The target was a nucleotidyltransferase domain-containing protein from the archaeal family Desulfurococcaceae. The site was a mostly helical surface bordered by a short strand and a few loops, and the binder was a nanobody (VHH). All the structures and binding effects described here were predicted by computation, and none was measured.

Target sequence: MEKLELLKRWREFSLIVAKAAKEILRDSLKAVYVVGSIAEGKATVYSDIDIAIVVNSIELKNIDVAIDIKLKAEELGLPINTPLDIKIITEDEFRKYLGKIYRKAIEIQIDGKQQLSEHL

Starting nanobody: QVQLVESGGGLVQPGGSLRLSCAASGSNFGSSTMGWYRQAPGKQRELVAHIYRIGRTDYADSVKGRFTISRDNAKNTVYLQMNSLKPEDTAVYYCNERRAEYDGGTGNFRGSKTSWGQGTQVTVSS

Structure prediction before any mutation:
């Protein structure tokens, strides 16, 4: 029940994670997507919020980046028990995965201090 | 399990400098983010600076340009270099360590833990 209530707020929490990713990665961040069962409309009480962080350099594809983003997101208001799966991937990897292991992807638009950070 | 010991506080004149140290012992120092907080009498504890694993640093606006956070992973130590000190910097300064609880098998985060040091007093005489 508590986990399901957190999962219902996945849009709010994924936005916090995206803002954290922007603060940690700055210009190296290319996009943030929700993927997996939430994006496919198949979430259950066992699901996580699956987030793909798309970066411009393979050197940023490591667990330290994911850890820093998670901890920054908590500073920005993310509940510490939010069921997250954070993956760092390259633009090339995202293109290869889309329509395959990422059957659907929902892009998270960061709208902080920027005037409508519309990227498309 | 993580123990944090601050040092380097003291009495200093306005415009002076101090360097705080926080020695960490126990669990994996390189798997965490480190920070400094401060608390003046009658006020809430506030963030001063964070340093992240990838080297990203964050500062409170009130200390930007005057304070520098750094870490030495070989010594398991985080530092706060405080320059151009002002009376309003007078506070107890606390070292802080935050660890994400990460399941390497699943790639999932389950939570986080926070550890605090005992604090070190910084007094900037007017």

Residues are numbered sequentially along each chain, without an antibody scheme. The site centred on the target helix spanning Ile63 to Glu75, where hydrophobic Ile67 and Leu71 lay among charged side chains. It also included Glu23 to Arg26, the loop residues Asp48 and Ile80, and the strand from Leu84 to Ile86.

The starting nanobody used all three binding loops. In CDR1, Thr33 rested on target Leu71. CDR2 lay across the central helix and reached target Ile24 and Arg26, while CDR3 ran along that helix and out to the strand. Each round made one or two replacements in the template, meaning the best design so far, and was judged against it.

Round 1 changed Ser31 to His in CDR1 and Gly107 to Gln in CDR3, and predicted affinity stayed about the same. His31 packed against target Ile67, which the serine had only grazed, while Gln107 merely brushed the target from Leu84 to Lys87. Other contacts appeared too, including a salt bridge from binder Arg110 to target Asp48. The added contacts brought no net benefit, and neither replacement was kept.

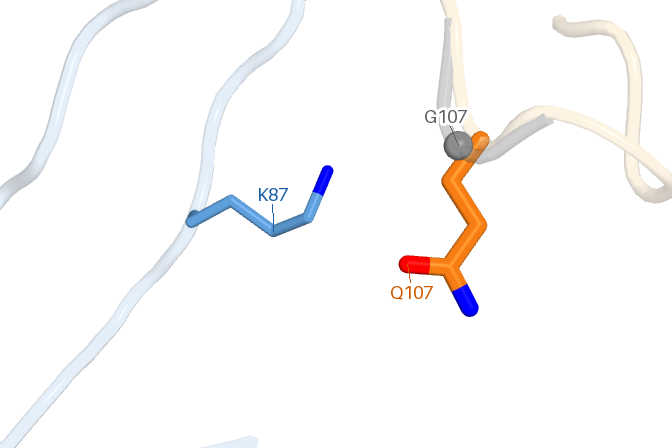
Gly107 to Gln near target Lys87, with the old side chain in gray, the new one in orange and the target in blue. These views use one predicted model apiece and draw its polar contacts as dashes; only those that persist from model to model count as bonds in the text.

Round 2 paired Arg56 to Asn in CDR2 with Arg110 to Ile in CDR3, and the variant scored below the template. Arg56 had lain against target Arg26, positive charge beside positive charge, and Arg110 had made only glancing contact with target Ile80 and Asn81. The variant could not be placed reliably on the target, so there were no new contacts to explain the loss or assign it to either replacement.

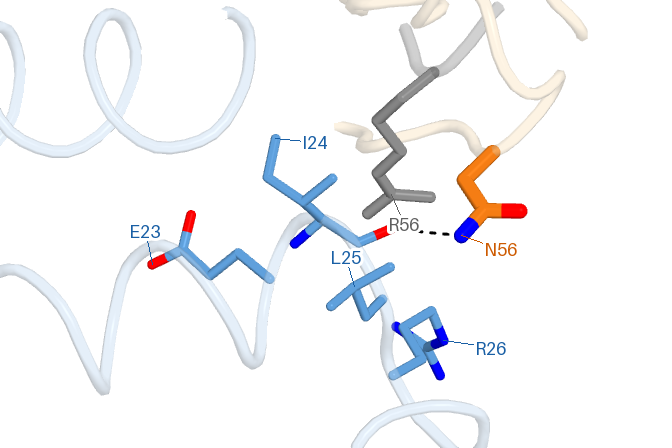
Arg56 to Asn, with target Glu23, Ile24, Leu25 and Arg26.

In round 3, Asn108 to Arg in CDR3 left predicted affinity essentially unchanged. The asparagine had formed a hydrogen bond with target Asp48, and the arginine packed against the same residue and made a salt bridge. Exchanging one favorable polar contact for another was apparently an even trade, and the template stayed as it was.

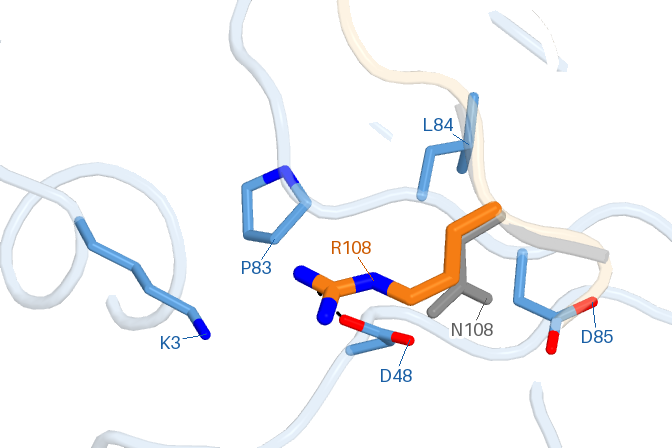
Asn108 to Arg, with target Lys3, Asp48 and Pro83 to Asp85.

Ser31 to Thr, in round 4, scored level with the template. Threonine added a methyl group to this CDR1 side chain but, like serine, only skimmed target Ile67. Together with the earlier histidine, this suggested that little depended on position 31, and the serine was retained.

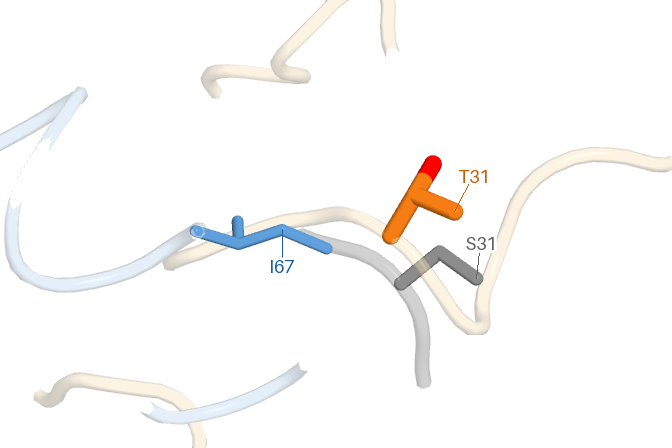
Ser31 to Thr beside target Ile67.

Round 5 changed Ser112 to Gly in CDR3, and predicted affinity decreased. Serine had hydrogen-bonded to target Glu74, and glycine still did so through its backbone. Farther away, binder His50 and Tyr52 lost their hydrogen bonds to target Glu75, although CDR2 gained contacts with target Lys72 and Arg26. Removing the hydroxyl and making the loop more flexible may have let the nanobody settle less favorably.

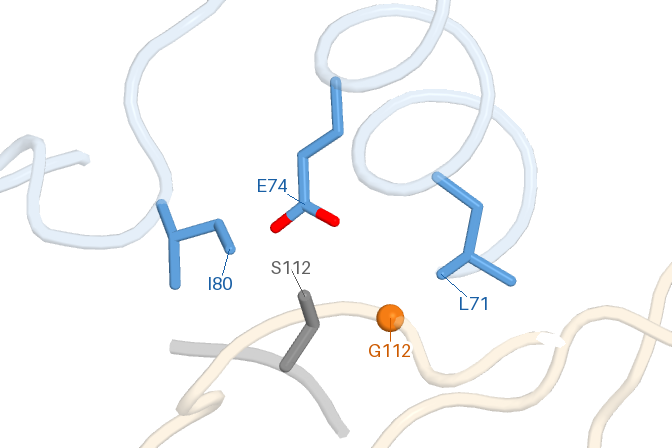
Ser112 to Gly, with target Leu71, Glu74 and Ile80.

Round 6 combined Asp58 to Leu in CDR2 with Ser112 to Ile in CDR3, and the pair scored far below the template. Asp58 had formed a salt bridge with target Lys72, despite lying near the like charges of target Glu23 and Glu75, and Ser112 had bonded to target Glu74. Hydrophobic side chains could supply neither interaction. That was a plausible cause, but the variant had no dependable modelled position, and this round could not separate the two effects.

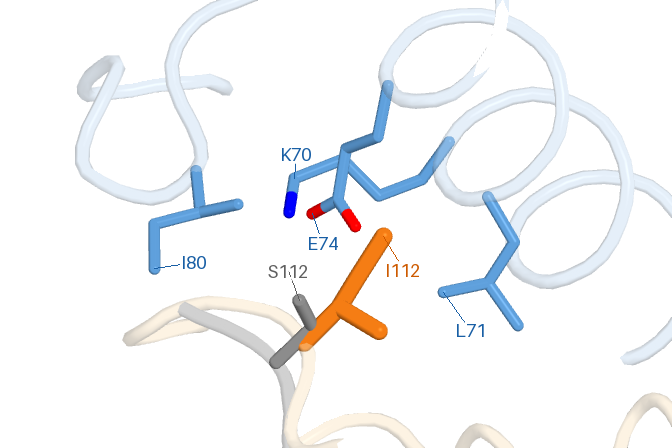
Ser112 to Ile, laid onto the earlier design's pose, with target Lys70, Leu71, Glu74 and Ile80.

In round 7, Gly111 to Arg in CDR3 was expected neither to help nor to hurt. Glycine had been just within reach of target Lys70, Glu74 and Ile80, and the much longer arginine found no lasting partner. Binder Tyr102 picked up contacts with target Ala66, Ile67 and Ile86, but with no overall gain the replacement was set aside.

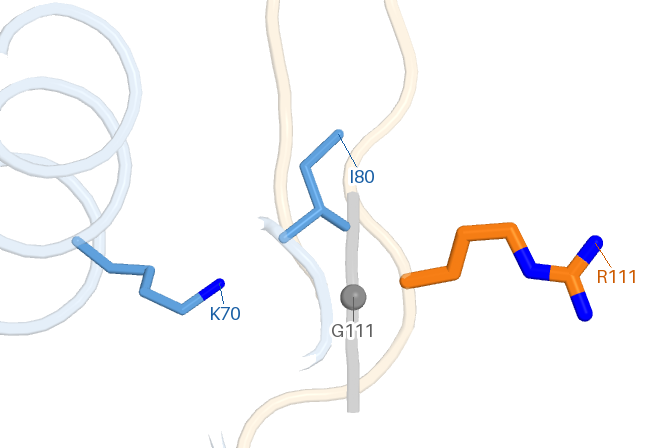
Gly111 to Arg, with target Lys70 and Ile80.

Round 8 tried Phe109 to Lys in CDR3, which lowered predicted affinity. The aromatic ring had nestled between helix and strand, against target Ala66, Ile67, Lys70 and Ile86, while the residue's backbone hydrogen-bonded to that of target Leu84. Lysine made only faint contacts, and binder Ala100 also came off target Leu71. A flexible, charged side chain probably suited this largely hydrophobic patch poorly, especially with a target lysine at its rim.

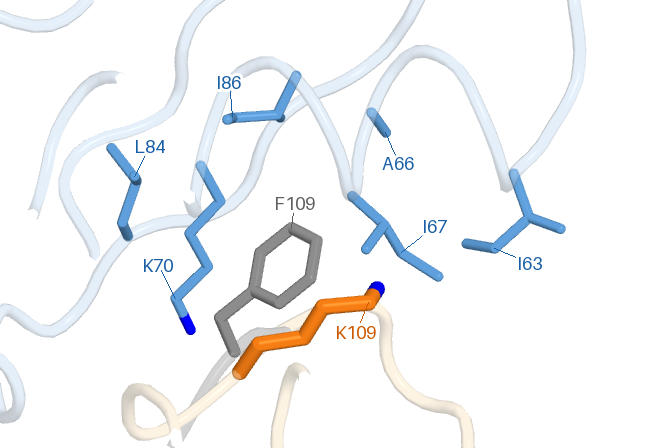
Phe109 to Lys among target Ile63, Ala66, Ile67, Lys70, Leu84 and Ile86.

Round 9 made two CDR3 replacements, Ala100 to Gly and Phe109 to Met, which together were expected to hurt. Ala100 had rested on target Leu71, and Phe109 had covered the patch between helix and strand. No trustworthy arrangement of the complex emerged. Losing the alanine's methyl and the phenylalanine's rigid ring may have weakened hydrophobic packing, though the share of each was unknown.

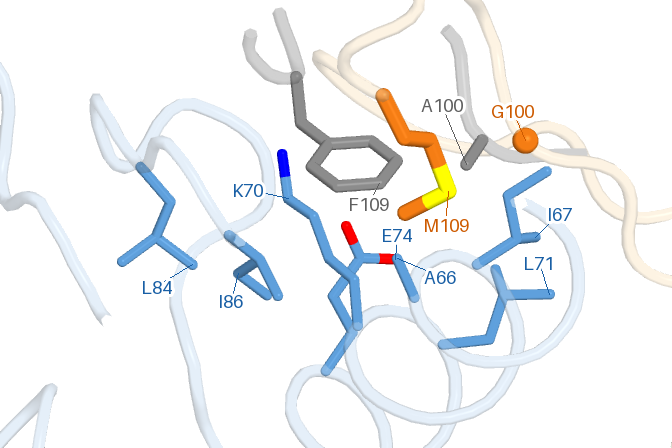
Phe109 to Met and Ala100 to Gly, with target residues including Ala66, Ile67, Lys70, Leu71 and Ile86.

Round 10 paired Arg56 to Thr in CDR2 with Asn108 to Arg in CDR3, and predicted affinity increased. Where Arg56 had pressed against target Arg26, the small, neutral threonine hydrogen-bonded to the backbone of target Ile24. Arg108 again formed a salt bridge with target Asp48. Because Arg108 alone had made no difference, the gain pointed to position 56, probably through relief of charge repulsion, although the two replacements might have cooperated. Asn56 had also removed that charge in round 2, but with a different side chain and a different accompanying replacement. Both Thr56 and Arg108 entered the template.

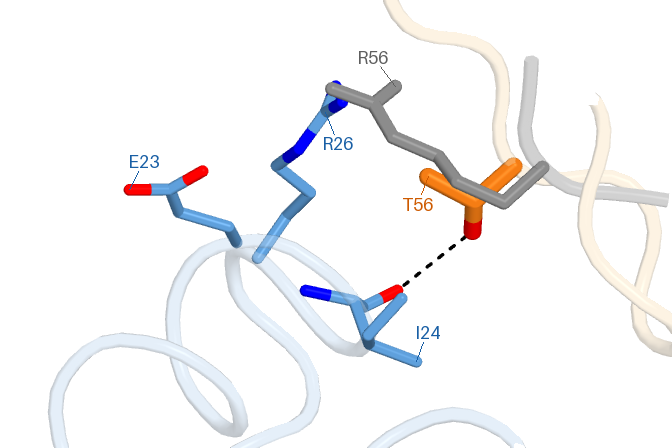
Arg56 to Thr, with target Glu23, Ile24 and Arg26.

In round 11, Thr56 to Val scored about the same as the new template. Valine has nearly the shape of threonine but lacks its hydroxyl, and it packed against target Ile24 in place of the hydrogen bond. That bond therefore seemed dispensable, consistent with a small, uncharged side chain being what mattered. Threonine stayed.

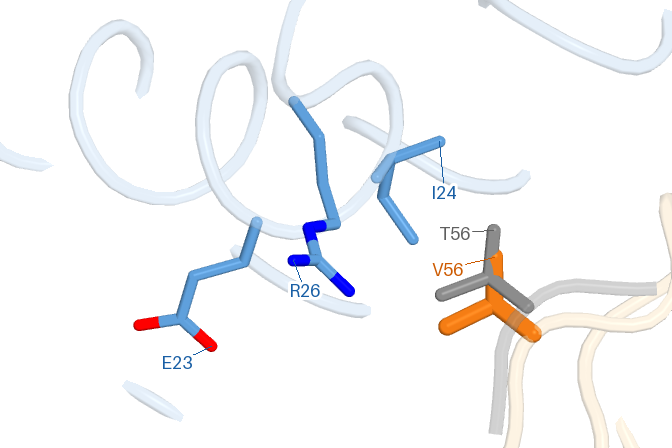
Thr56 to Val, with target Glu23, Ile24 and Arg26.

Arg99 to Lys in CDR3, tested in round 12, had no appreciable effect on predicted affinity. Both side chains were positive, and both made only marginal contact with target Leu71. A conservative exchange at the fringe of the interface presumably had little to disturb, and it was not adopted.

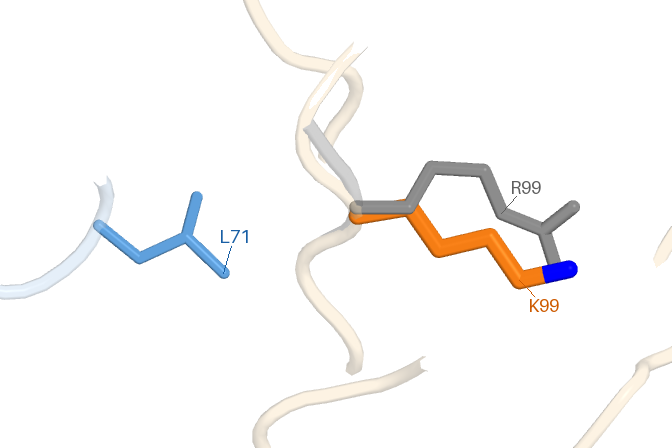
Arg99 to Lys near target Leu71.

Round 13 changed Tyr52 to Arg in CDR2, and the design scored below the template. Tyrosine had lain against target Ile24, Asp68 and Lys72. Arginine kept those contacts and formed a salt bridge with target Glu75, but it also brought a positive charge close to target Lys72. Next door, binder Arg53 lost its packing and backbone hydrogen bond with target Asp68, and binder Ile54 lost its packing with target Ile24. The repulsion and the disturbed loop probably outweighed the salt bridge.

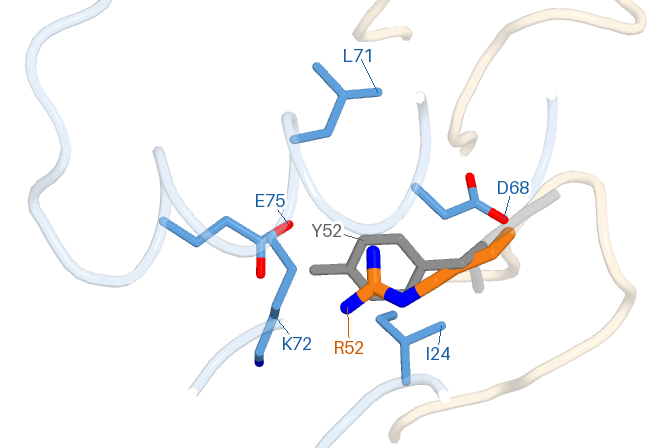
Tyr52 to Arg among target Ile24, Asp68, Leu71, Lys72 and Glu75.

With Arg98 to Trp in round 14, predicted affinity fell. This CDR3 arginine had packed against target Leu71 and hydrogen-bonded to its backbone. Tryptophan spread over target Leu71, Glu74 and Glu75 but did not make that bond. A bulky neutral ring was likely a poorer neighbor for the glutamates than a flexible, positive side chain.

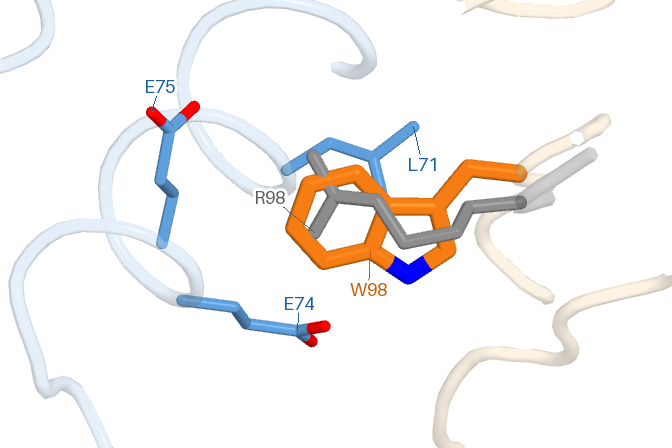
Arg98 to Trp, with target Leu71, Glu74 and Glu75.

Round 15 tested Ser112 to Leu, which was expected to hurt severely. Leucine had no hydroxyl to continue the serine's hydrogen bond with target Glu74, and the variant found no convincing placement on the target. Since this replacement came alone, it suggested that the similar isoleucine could account for much of the loss in round 6. Across glycine, isoleucine and leucine, the position appeared to need a small polar side chain.

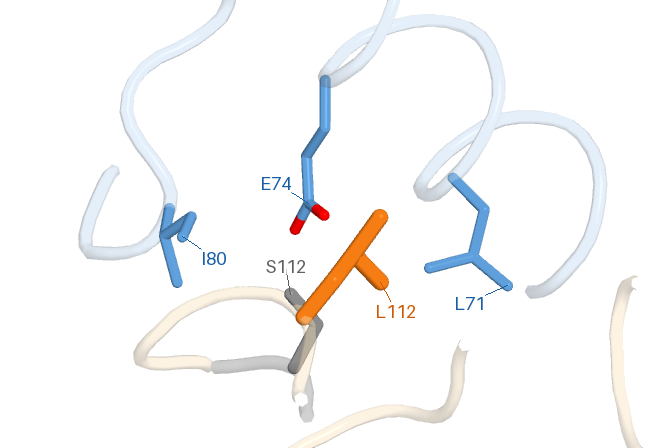
Ser112 to Leu, laid onto the earlier design's pose, with target Leu71, Glu74 and Ile80.

In round 16, Thr33 to Val in CDR1 scored above the template. In that template the threonine only brushed target Asp68 and Leu71, whereas valine packed against the leucine. Exchanging a hydroxyl for a methyl preserved the shape and probably gave target Leu71 a better-matched, nonpolar partner. Val33 was carried forward.

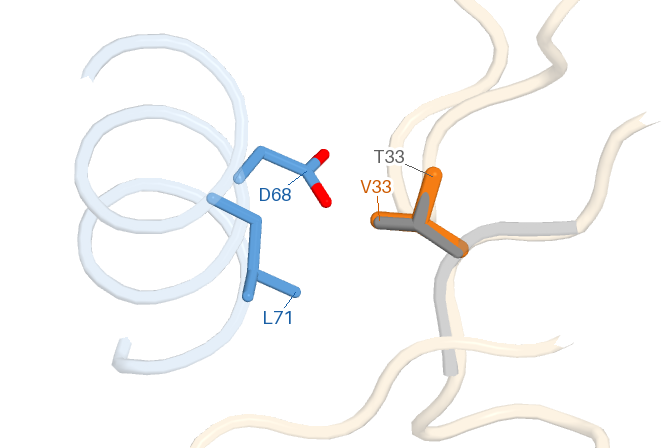
Thr33 to Val, with target Asp68 and Leu71.

Round 17 changed Arg53 to Ile in CDR2, and predicted affinity increased greatly. Arginine had packed against target Asp64, Ile67 and Asp68, with a salt bridge to Asp64 and a hydrogen bond from its own backbone to Asp68. Isoleucine gave up the salt bridge and kept the rest, so the contacts alone did not explain the gain. Perhaps a compact hydrophobic side chain suited target Ile67 better and cost less to hold still and strip of water. Ile53 joined the template.

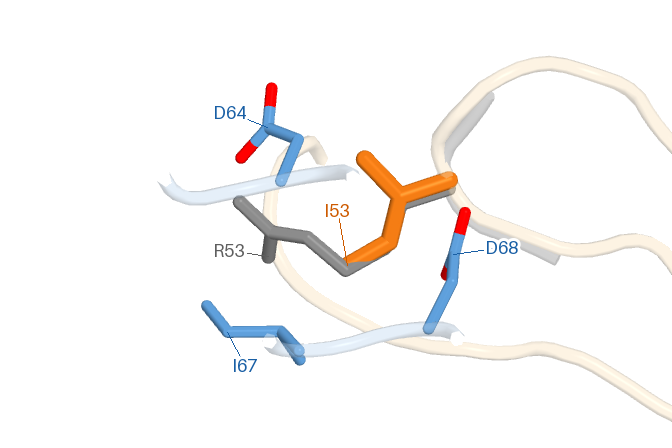
Arg53 to Ile, with target Asp64, Ile67 and Asp68.

The best design overall thus carried Thr33 to Val, Arg53 to Ile, Arg56 to Thr and Asn108 to Arg. It scored far above the starting nanobody, and its interface was predicted with confidence.

Final nanobody: QVQLVESGGGLVQPGGSLRLSCAASGSNFGSSVMGWYRQAPGKQRELVAHIYIIGTTDYADSVKGRFTISRDNAKNTVYLQMNSLKPEDTAVYYCNERRAEYDGGTGRFRGSKTSWGQGTQVTVSS

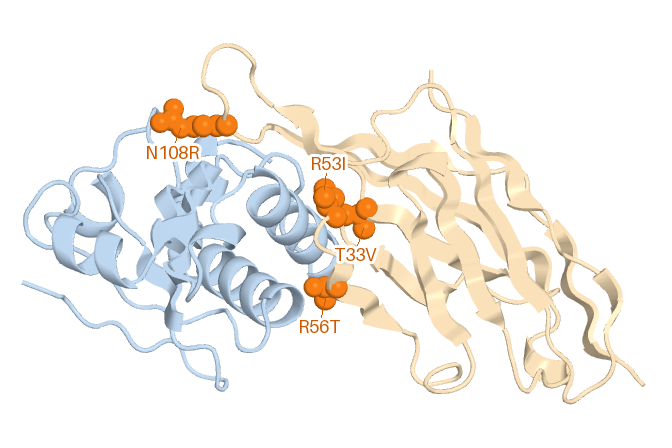
The whole final complex, with the target in pale blue, the nanobody in pale orange and the side chains that differ from the start as orange spheres.

For this target, the predictions favored a binder with hydrophobic and aromatic side chains along the central helix: Val33 on target Leu71, Ile53 by target Ile67, Tyr52 between target Ile24 and Lys72, and Phe109 between helix and strand. Around these they favored specific polar partners, namely a small hydrogen-bonding Ser112 for target Glu74 and a positive Arg98 at the acidic end of the helix. Binder position 56 did best small and neutral, as threonine or valine, while positions 31, 99, 107, 108 and 111 tolerated what was tried. Binder His50, Ile54 and Asp58 also lined the interface, but their contributions were never isolated.

The predictions argued against positive side chains close to target Arg26 or Lys72, against giving up the binder's aromatic rings at 52 and 109, and against tryptophan at 98 or glycine at 112. Most strongly, they disfavored a bulky hydrophobic residue at 112. Although the site was rich in charges, extra salt bridges brought no predicted gain by themselves, and compact, uncharged side chains at binder positions 33, 53 and 56 served better.